The problem at this site is how to grip a surface where acids, bases and amides sit right beside small nonpolar patches. A binder has to cover the nonpolar parts without leaving the polar groups stripped of both water and hydrogen-bond partners. The target is a DUF6998 domain-containing protein from Pseudomonadota, possibly just one domain of it, and the binder is an antibody Fv. All the structures and binding effects here come from computation rather than experiment.

Target: MESIFPGRKFTLDGHLVGSIGEVAAAYIFDLDLNPASTMGHDARSRCGRNVEIKLTQGRSVAIRHEPEHLIVLHRPIGGPLRVVFNGPGSLAWTAAGRMQKNGQRPISLSRLSQISQDVTPEGRLPEVREPPV

Starting Fv: VH: DVKLVESGGGLVKLGGSLKLSCAASGFTISEYWMSWVRQTPEKRLELVAVITATLGRTYYPDTVKGRFTISRDNAQNTLYLQMSSLKSEDTALYYCARIVGKQDQAMDYWGQGTTLTVSS VL: DVVMTQTPLSLPVSLGDQASISCRSSQSLLASEGIYALHWYLQKPGQSPKLLIYKASTRASGVPDRFSGSGSGTDFTLKISRVEAEDLGVYFCSQGFKFPLTFGGGTKLEIK

Computed backbone of the complex, before any changes:
């Protein structure tokens, strides 16, 4: 990861998982990562969309606000990284579960895979590289 | 074998209504984006409706929005186009077409078409 | 809407000639690295349109290799290296990138 993105420092625990997701998404989709202090979204696309990035090894993710664009990556334990969702945040927000006490709405990876089939080509960000191993 | 067969075309007065059908075989219509495309007497091709695979979301160009409704019956494997408030410019040969390709949306199979004529 | 402009509108040829048809879009059709949402259809006399070329350059199943597609961004070309009688009809380009999906005005390939 650092050899691909030499200016980016990886942190331990939850910050490490989030940083791996952001770096992987930036690699696959050619994103400009925001500084860690930036509020509201993780990156910006080449075409100027604000991008929220989620990575999980589990079965669901949670979203706090409706993102303009959402990328969800899955890395099953012992398995390859995959893109589960790449599309308008409104599709995920509409399909997400109830707001929980922590201010987030859960959405399963299976639900994200279903709604991904309804994303238009213009609504996707181009994948410019294969997901890293 | 993939096959699409349209039916239900005919002669309709201005302001009238008509429902077209498209019977699909060789594939499950709910697994694909499906569309209606019309060919005008001038031979121009125009999309008139799309229904998405999983969520069944519908999309219409402004020229028919509010007048046309695409729908499907997954048990009958049949696509429909309900048309109302028909205008003379709706006179055309109507095709159903299957849409493929998440990145590029090509129409890989077309039916033979059914003709709508709108008269005064 | 994405405007698709085809030239020429009519293309008279002799059998065995090379034919070239141009399609221009009002915006880029780049969907992903190396993938353009630009397609070609052939409508033979009395038939429905059939997919000929998709993603600008990939031939559909059963399409002879005398058909080739090329181009990028907004400018695309369909070439037929040696026209045969079965190639006659109307050729349409189409974009599959942005709703509503739109078509070019057609190019009629016909015998001189």
């Amino acid at each position: 990861m650092e050899s691909i993105f030499p200016g980016r420092k990886f942190t331990l625990d939850g910050h490490l998982v989030g940083s791996i997701g952001e770096v992987a998404a930036a690699y696959i989709f050619d994103l400009d990562l925001n500084p860690a202090s930036t509020m509201g979204h993780d990156a910006r696309s080449r075409c100027g969309r604000n991008v929220e990035i989620k990575l999980t090894q589990g079965r669901s993710v949670a979203i706090r606000h409706e993102p303009e664009h959402l990328i969800v990556l899955h890395r099953p334990i012992g398995g390859p990284l995959r893109v589960v969702f790449n599309g308008p945040g409104s599709l995920a927000w509409t399909a997400a579960g109830r707001m929980q006490k922590n201010g987030q709405r859960p959405i399963s990876l299976s639900r994200l895979s279903q709604i991904s089939q309804d994303v238009t080509p213009e609504g996707r960000l181009p994948e410019v590289r294969e997901p890293p191993v | 074998d993939v096959k699409l067969v349209e039916s239900g075309g005919g002669l309709v007065k201005l302001g009238g209504s008509l429902k077209l059908s498209c019977a699909a075989s060789g594939f499950t219509i709910s697994e694909y984006w499906m569309s209606w495309v019309r060919q005008t007497p001038e031979k121009r091709l125009e999309l008139v409706a799309v229904i998405t695979a999983t969520l069944g979301r519908t999309y219409y160009p402004d020229t028919v929005k509010g007048r046309f409704t695409i729908s499907r019956d997954n048990a009958q494997n049949t696509l429909y186009l309900q048309m109302s408030s028909l205008k003379s410019e709706d006179t055309a040969l109507y095709y159903c077409a299957r849409i493929v390709g998440k990145q590029d949306q090509a129409m890989d199979y077309w039916g033979q078409g059914t003709t709508l004529t709108v008269s005064s | 809407d994405v405007v698709m402009t085809q030239t020429p509108l009519s293309l008279p040829v002799s059998l065995g000639d090379q034919a070239s048809i141009s399609c221009r879009s009002s915006q880029s059709l780049l969907a992903s690295e190396g993938i353009y949402a630009l397609h070609w259809y052939l409508q033979k006399p009395g038939q429905s349109p059939k997919l000929l070329i998709y993603k600008a350059s990939t031939r559909a199943s059963g399409v002879p290799d005398r058909f080739s597609g090329s181009g990028s961004g907004t400018d695309f070309t369909l070439k037929i290296s040696r026209v045969e009688a079965e190639d006659l009809g109307v050729y349409f380009c189409s974009q599959g990138f942005k709703f509503p999906l739109t078509f070019g005005g057609g190019t009629k390939l016909e015998i001189k």

HC and LC mark the heavy and light chains, each numbered sequentially, and residues with neither label belong to the target. Each mutant is made from and compared with the working design, the best one so far.

HC T52I with LC F97I comes first. HC Thr52, in CDR-H2, hydrogen-bonds to Asp118 and packs against it, while LC Phe97, in CDR-L3, rests on Pro121 and Glu122 and shares a backbone hydrogen bond with the latter. The mutant ranks far worse, and no binding mode is placed reliably. Isoleucine lacks both the hydroxyl of threonine and the flat ring of phenylalanine, so either loss could be responsible.

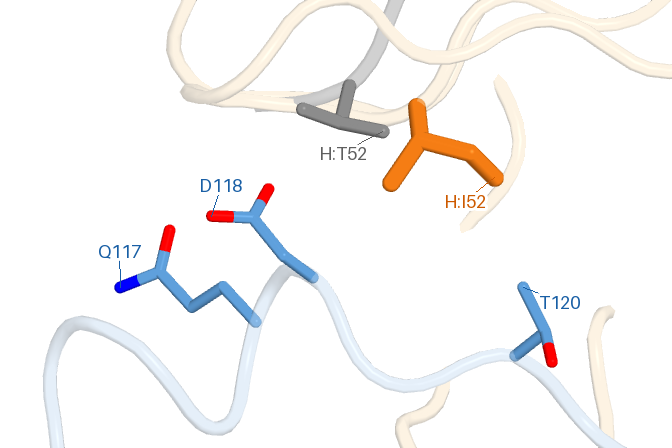
HC T52I near target Gln117, Asp118 and Thr120, with the old side chain gray, the new one orange and target residues blue. In every panel, a dashed line is a polar contact in that particular model; the text goes by what most predictions agree on, which may be fewer bonds.

Next is HC W33R/R57Y. HC Trp33, in CDR-H1, lies across Asp118, Val119 and Thr120 and hydrogen-bonds to the Gln117 backbone, and HC Arg57 leans on Leu91. The predicted effect is strongly negative, leaving the complex uncertain. A flexible arginine is probably a poor substitute for an indole that is both a rigid surface and a donor, though the tyrosine may contribute.

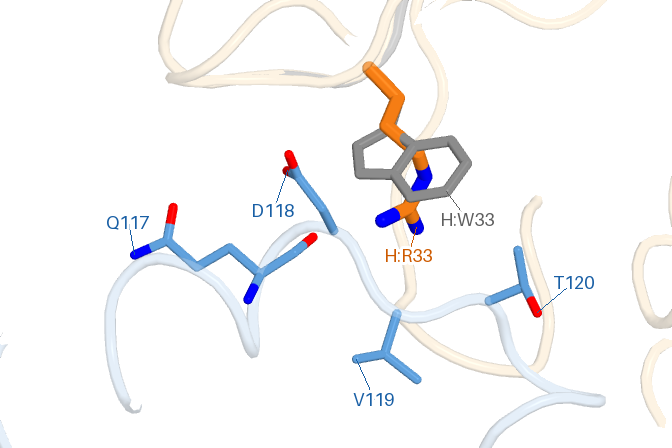
HC W33R laid onto the earlier design's pose, with target Gln117, Asp118, Val119 and Thr120.

HC K102E is paired with LC S32Y. HC Lys102, in CDR-H3, packs on Arg124 and hydrogen-bonds to it through its own backbone, while LC Ser32, in CDR-L1, bonds to the Glu127 backbone. This mutant is far inferior by the score and has no dependable pose. An acid near Arg124 looks attractive on paper, so the bulky tyrosine may be the trouble, but the two effects cannot be separated.

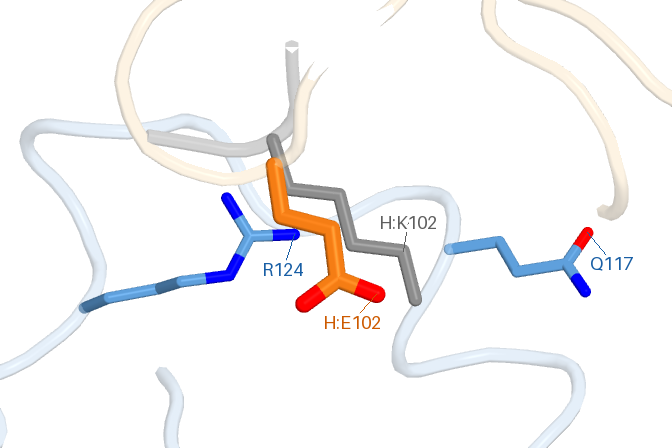
HC K102E beside target Gln117 and Arg124.

HC T52I returns with LC F97Y, altering the same contacts at Asp118 and at Pro121 and Glu122. It ranks much lower, again without a trustworthy pose. Since tyrosine keeps the aromatic ring, suspicion falls on the shared isoleucine, which cannot donate a hydrogen bond to the carboxylate. Without a single replacement, that remains an inference.

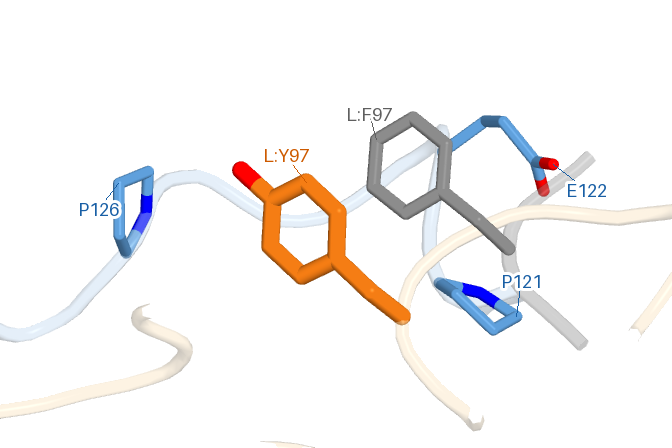
LC F97Y with target Pro121, Glu122 and Pro126.

In HC L55R/D104G, the outgoing leucine packs against Ile115 and Asp118, with its backbone bonded to Asp118, and the outgoing aspartate only grazes Pro121. The pair is expected to reduce affinity sharply, and no clear docking emerges. Arginine would bring charge to a nonpolar contact, while glycine may loosen CDR-H3.

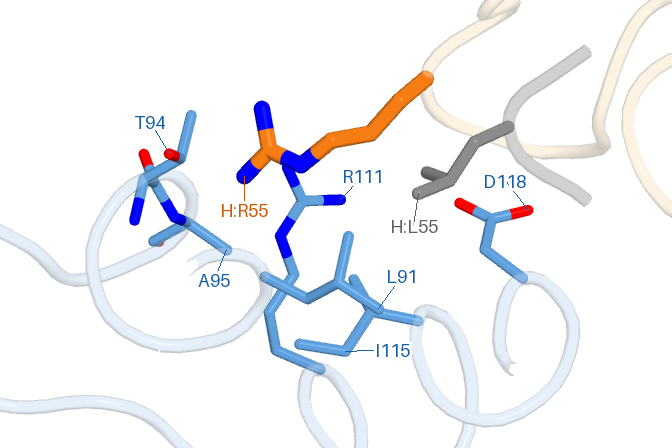
HC L55R among target Leu91, Thr94, Ala95, Arg111, Ile115 and Asp118.

HC L55N with LC S32G changes that leucine again, along with the serine that bonds to the Glu127 backbone. The result ranks far worse, with the binding mode unresolved. Asparagine is close to leucine in size but polar, which may suit Ile115 poorly, and glycine has no hydroxyl to offer Glu127.

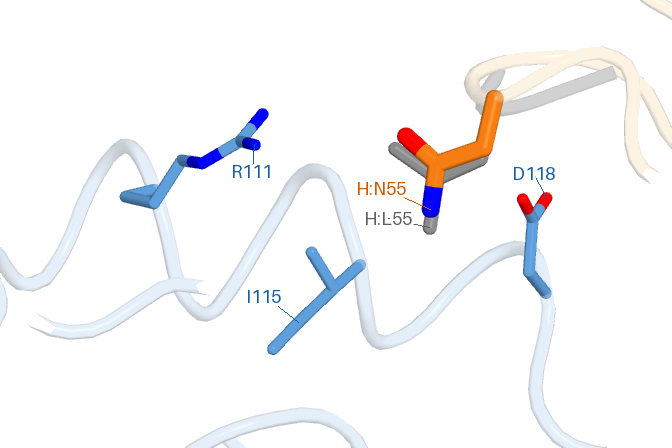
HC L55N laid onto the earlier design's pose, with target Arg111, Ile115 and Asp118.

HC A53K/T54Q changes neighbors in CDR-H2. HC Ala53 just brushes Asp118, and HC Thr54 packs on Gln114 while its backbone bonds to Asp118. The mutant ranks better and becomes the working design. HC Lys53 packs on Gln117 and gains a backbone hydrogen bond to Asp118. HC Gln54 keeps the threonine's contacts, packs on Gln117 and Asp118 too, and hydrogen-bonds to Gln117. Elsewhere, LC Phe99 meets Thr120. The longer side chains seem to cover more of the helix, with the credit shared.

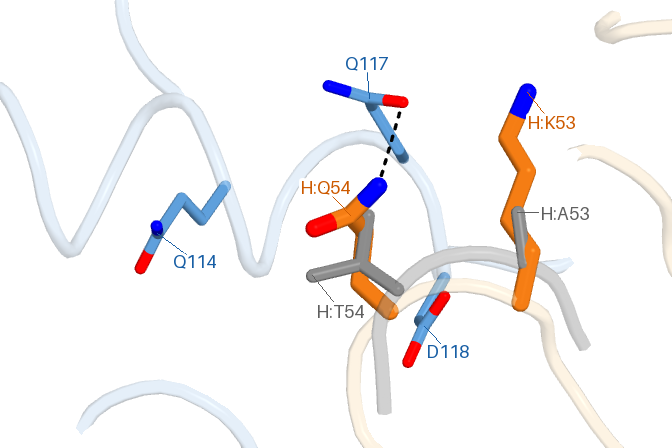
HC A53K/T54Q against target Gln114, Gln117 and Asp118.

LC E33K reverses a charge in CDR-L1, where the glutamate has only a glancing contact with Val128. The predicted effect is positive, and the lysine is kept. It merely skims Glu127 and Val128, so direct contacts explain little. Relief of repulsion from Glu127 is a plausible reason.

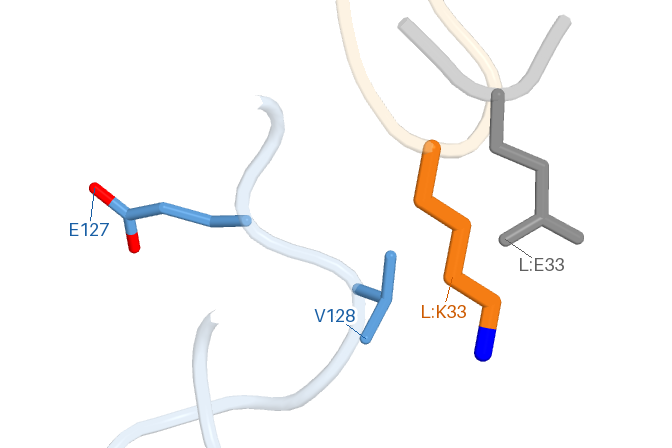
LC E33K near target Glu127 and Val128.

HC Q54V replaces the glutamine that packs on Gln114, Gln117 and Asp118. This mutant is superior by the score and is carried forward. Valine retains that packing and the backbone bond to Asp118 and also reaches Ile115, although HC Leu55 stops packing on Asp118. Valine is shaped like the original threonine, so the position probably benefits from nonpolar contact with the helix and has no need of a polar tip.

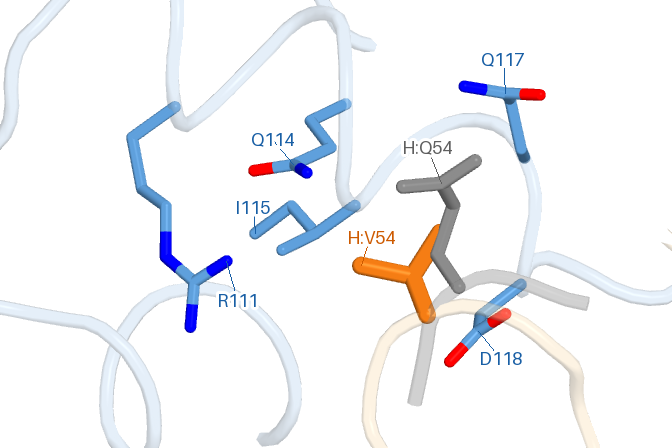
HC Q54V with target Arg111, Gln114, Ile115, Gln117 and Asp118.

HC G101T/Q105L alters CDR-H3, where the glycine has no persistent target contact and the glutamine rests on Pro121. The pair is expected to enhance affinity, and both replacements join the working design. HC Thr101 lightly touches Gln117, while HC Leu105 covers Thr120 and Pro121. HC Asp104 and LC Ala31 now pack on Pro121 as well. HC Asp104 also forms a salt bridge with Arg124, and HC Lys102 leaves that arginine, ending a close approach of like charges. Better nonpolar cover and charge pairing probably both help, but neither replacement is tested alone.

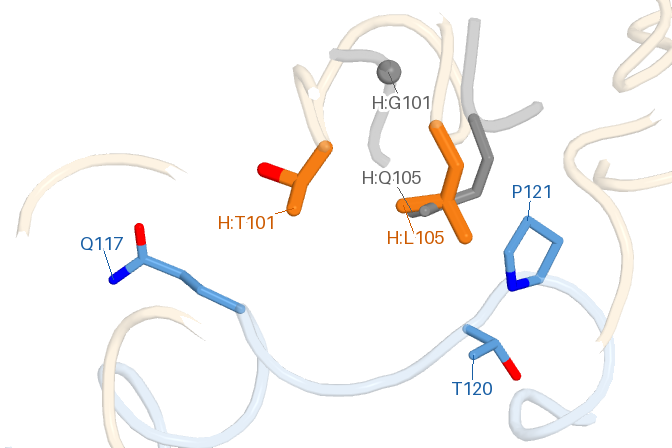
HC G101T/Q105L with target Gln117, Thr120 and Pro121.

LC A37V enlarges a CDR-L1 residue that sits at the edge of Pro121. It ranks about level, so the alanine stays. Valine does pack on the proline, but LC Ala31 loses its contact there, apparently an even trade.

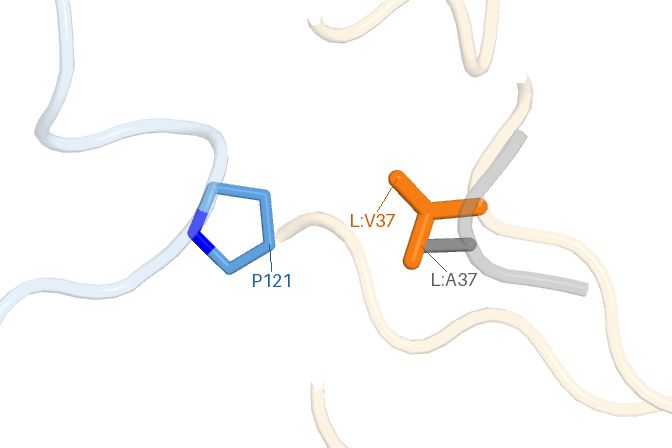
LC A37V beside target Pro121.

HC L55G/R57V shrinks the leucine, which now lies on Leu91 and Ile115, and the arginine, which also lies on Leu91. The predicted effect is large and negative, and the pose shifts. HC Gly55 keeps only the backbone bond to Asp118, and HC Val57 packs on Asp118 instead of Leu91. HC Val54 loses its packing on Ile115 and Asp118, and HC Asp104 leaves Pro121. New contacts from HC Lys102 to Ser116, Gln117 and Arg124 do not compensate. Uncovering the nonpolar patch is the likely cost, consistent with the arginine and asparagine results, although HC Leu55 is never changed alone.

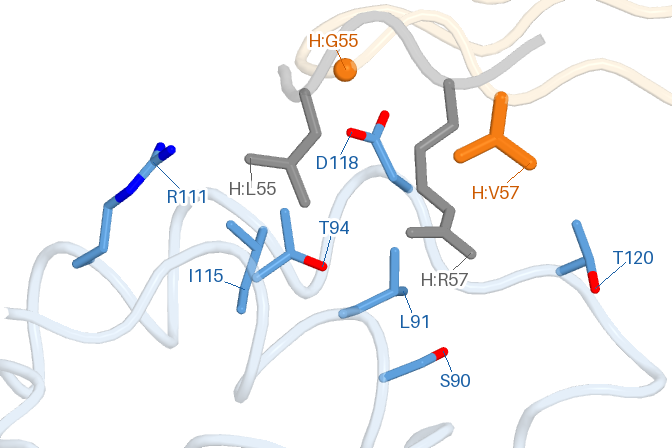
HC L55G/R57V with target Ser90, Leu91, Thr94, Arg111, Ile115, Asp118 and Thr120.

LC I35V/A37V changes an isoleucine with no lasting target contact together with the alanine bordering Pro121. The ranking is essentially unchanged, and neither is adopted. LC Val35 stays clear of the target and LC Val37 packs on Pro121, while LC Ala31 loses Pro121 and HC Leu105 loses Thr120. The added bulk again seems just to redistribute contacts.

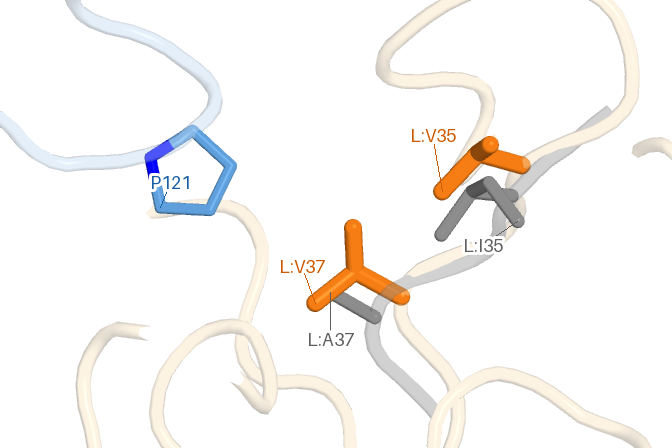
LC I35V/A37V near target Pro121.

HC K53N shortens the lysine, which by now both packs on and hydrogen-bonds to Gln117, with its backbone bonded to Asp118. The mutant ranks lower, so the lysine remains. Asparagine keeps the Gln117 hydrogen bond but loses the other contacts. HC Val54 and HC Lys102 pick up packing on Gln117, while HC Asp104 loses Pro121 and its salt bridge to Arg124. As alanine also makes little contact here, lysine's length probably matters, and perhaps its charge near Asp118.

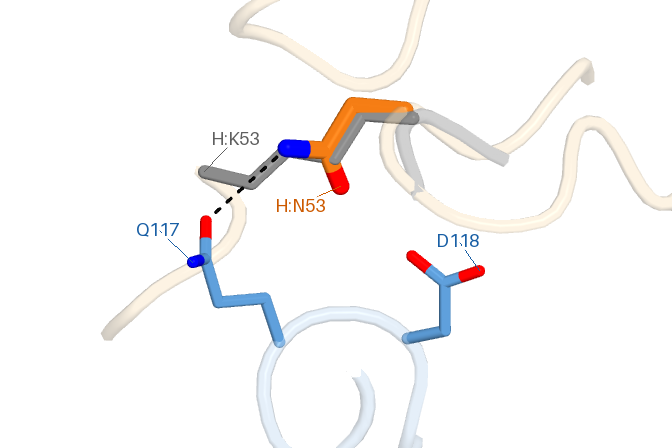
HC K53N with target Gln117 and Asp118.

The best design overall carries HC A53K/T54V/G101T/Q105L and LC E33K. It ranks far higher than the start, with a confidently predicted interface.

Final Fv: VH: DVKLVESGGGLVKLGGSLKLSCAASGFTISEYWMSWVRQTPEKRLELVAVITKVLGRTYYPDTVKGRFTISRDNAQNTLYLQMSSLKSEDTALYYCARIVTKQDLAMDYWGQGTTLTVSS VL: DVVMTQTPLSLPVSLGDQASISCRSSQSLLASKGIYALHWYLQKPGQSPKLLIYKASTRASGVPDRFSGSGSGTDFTLKISRVEAEDLGVYFCSQGFKFPLTFGGGTKLEIK

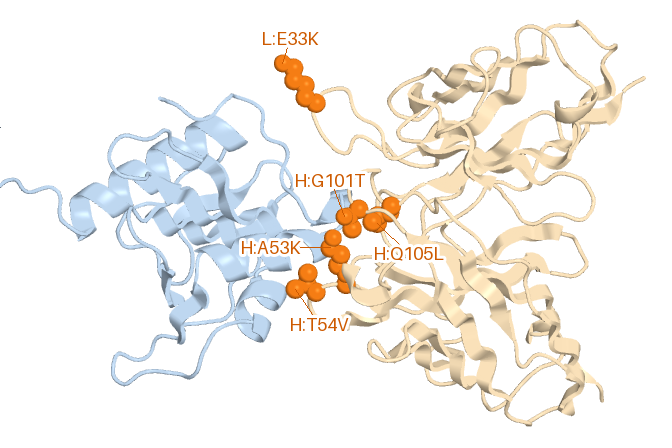
The whole final complex, with the target pale blue, the binder pale orange and side chains that differ from the start as orange spheres.

The predictions favor an interface centered on Asp118, held by the HC Thr52 hydroxyl and the backbone of HC 53 to 55, with the HC Trp33 indole alongside. Gln117 suits a long donor such as HC Lys53. Leu91 and Ile115 call for nonpolar cover, supplied by HC Val54 and HC Leu55, with HC Arg57 also resting on Leu91. Thr120 and Pro121 suit aliphatic and aromatic side chains such as HC Leu105, LC Phe97 and LC Phe99. At the edges, the models favor an acid at HC 104 facing Arg124 and lysine over glutamate at LC 33.

They disfavor shortening HC Lys53 and show no gain from valine at LC 37. On the weaker evidence of paired replacements, avoid losing the hydroxyl at HC 52 or the indole at HC 33, putting a polar or tiny residue at HC 55, and swapping LC Ser32 for tyrosine or glycine.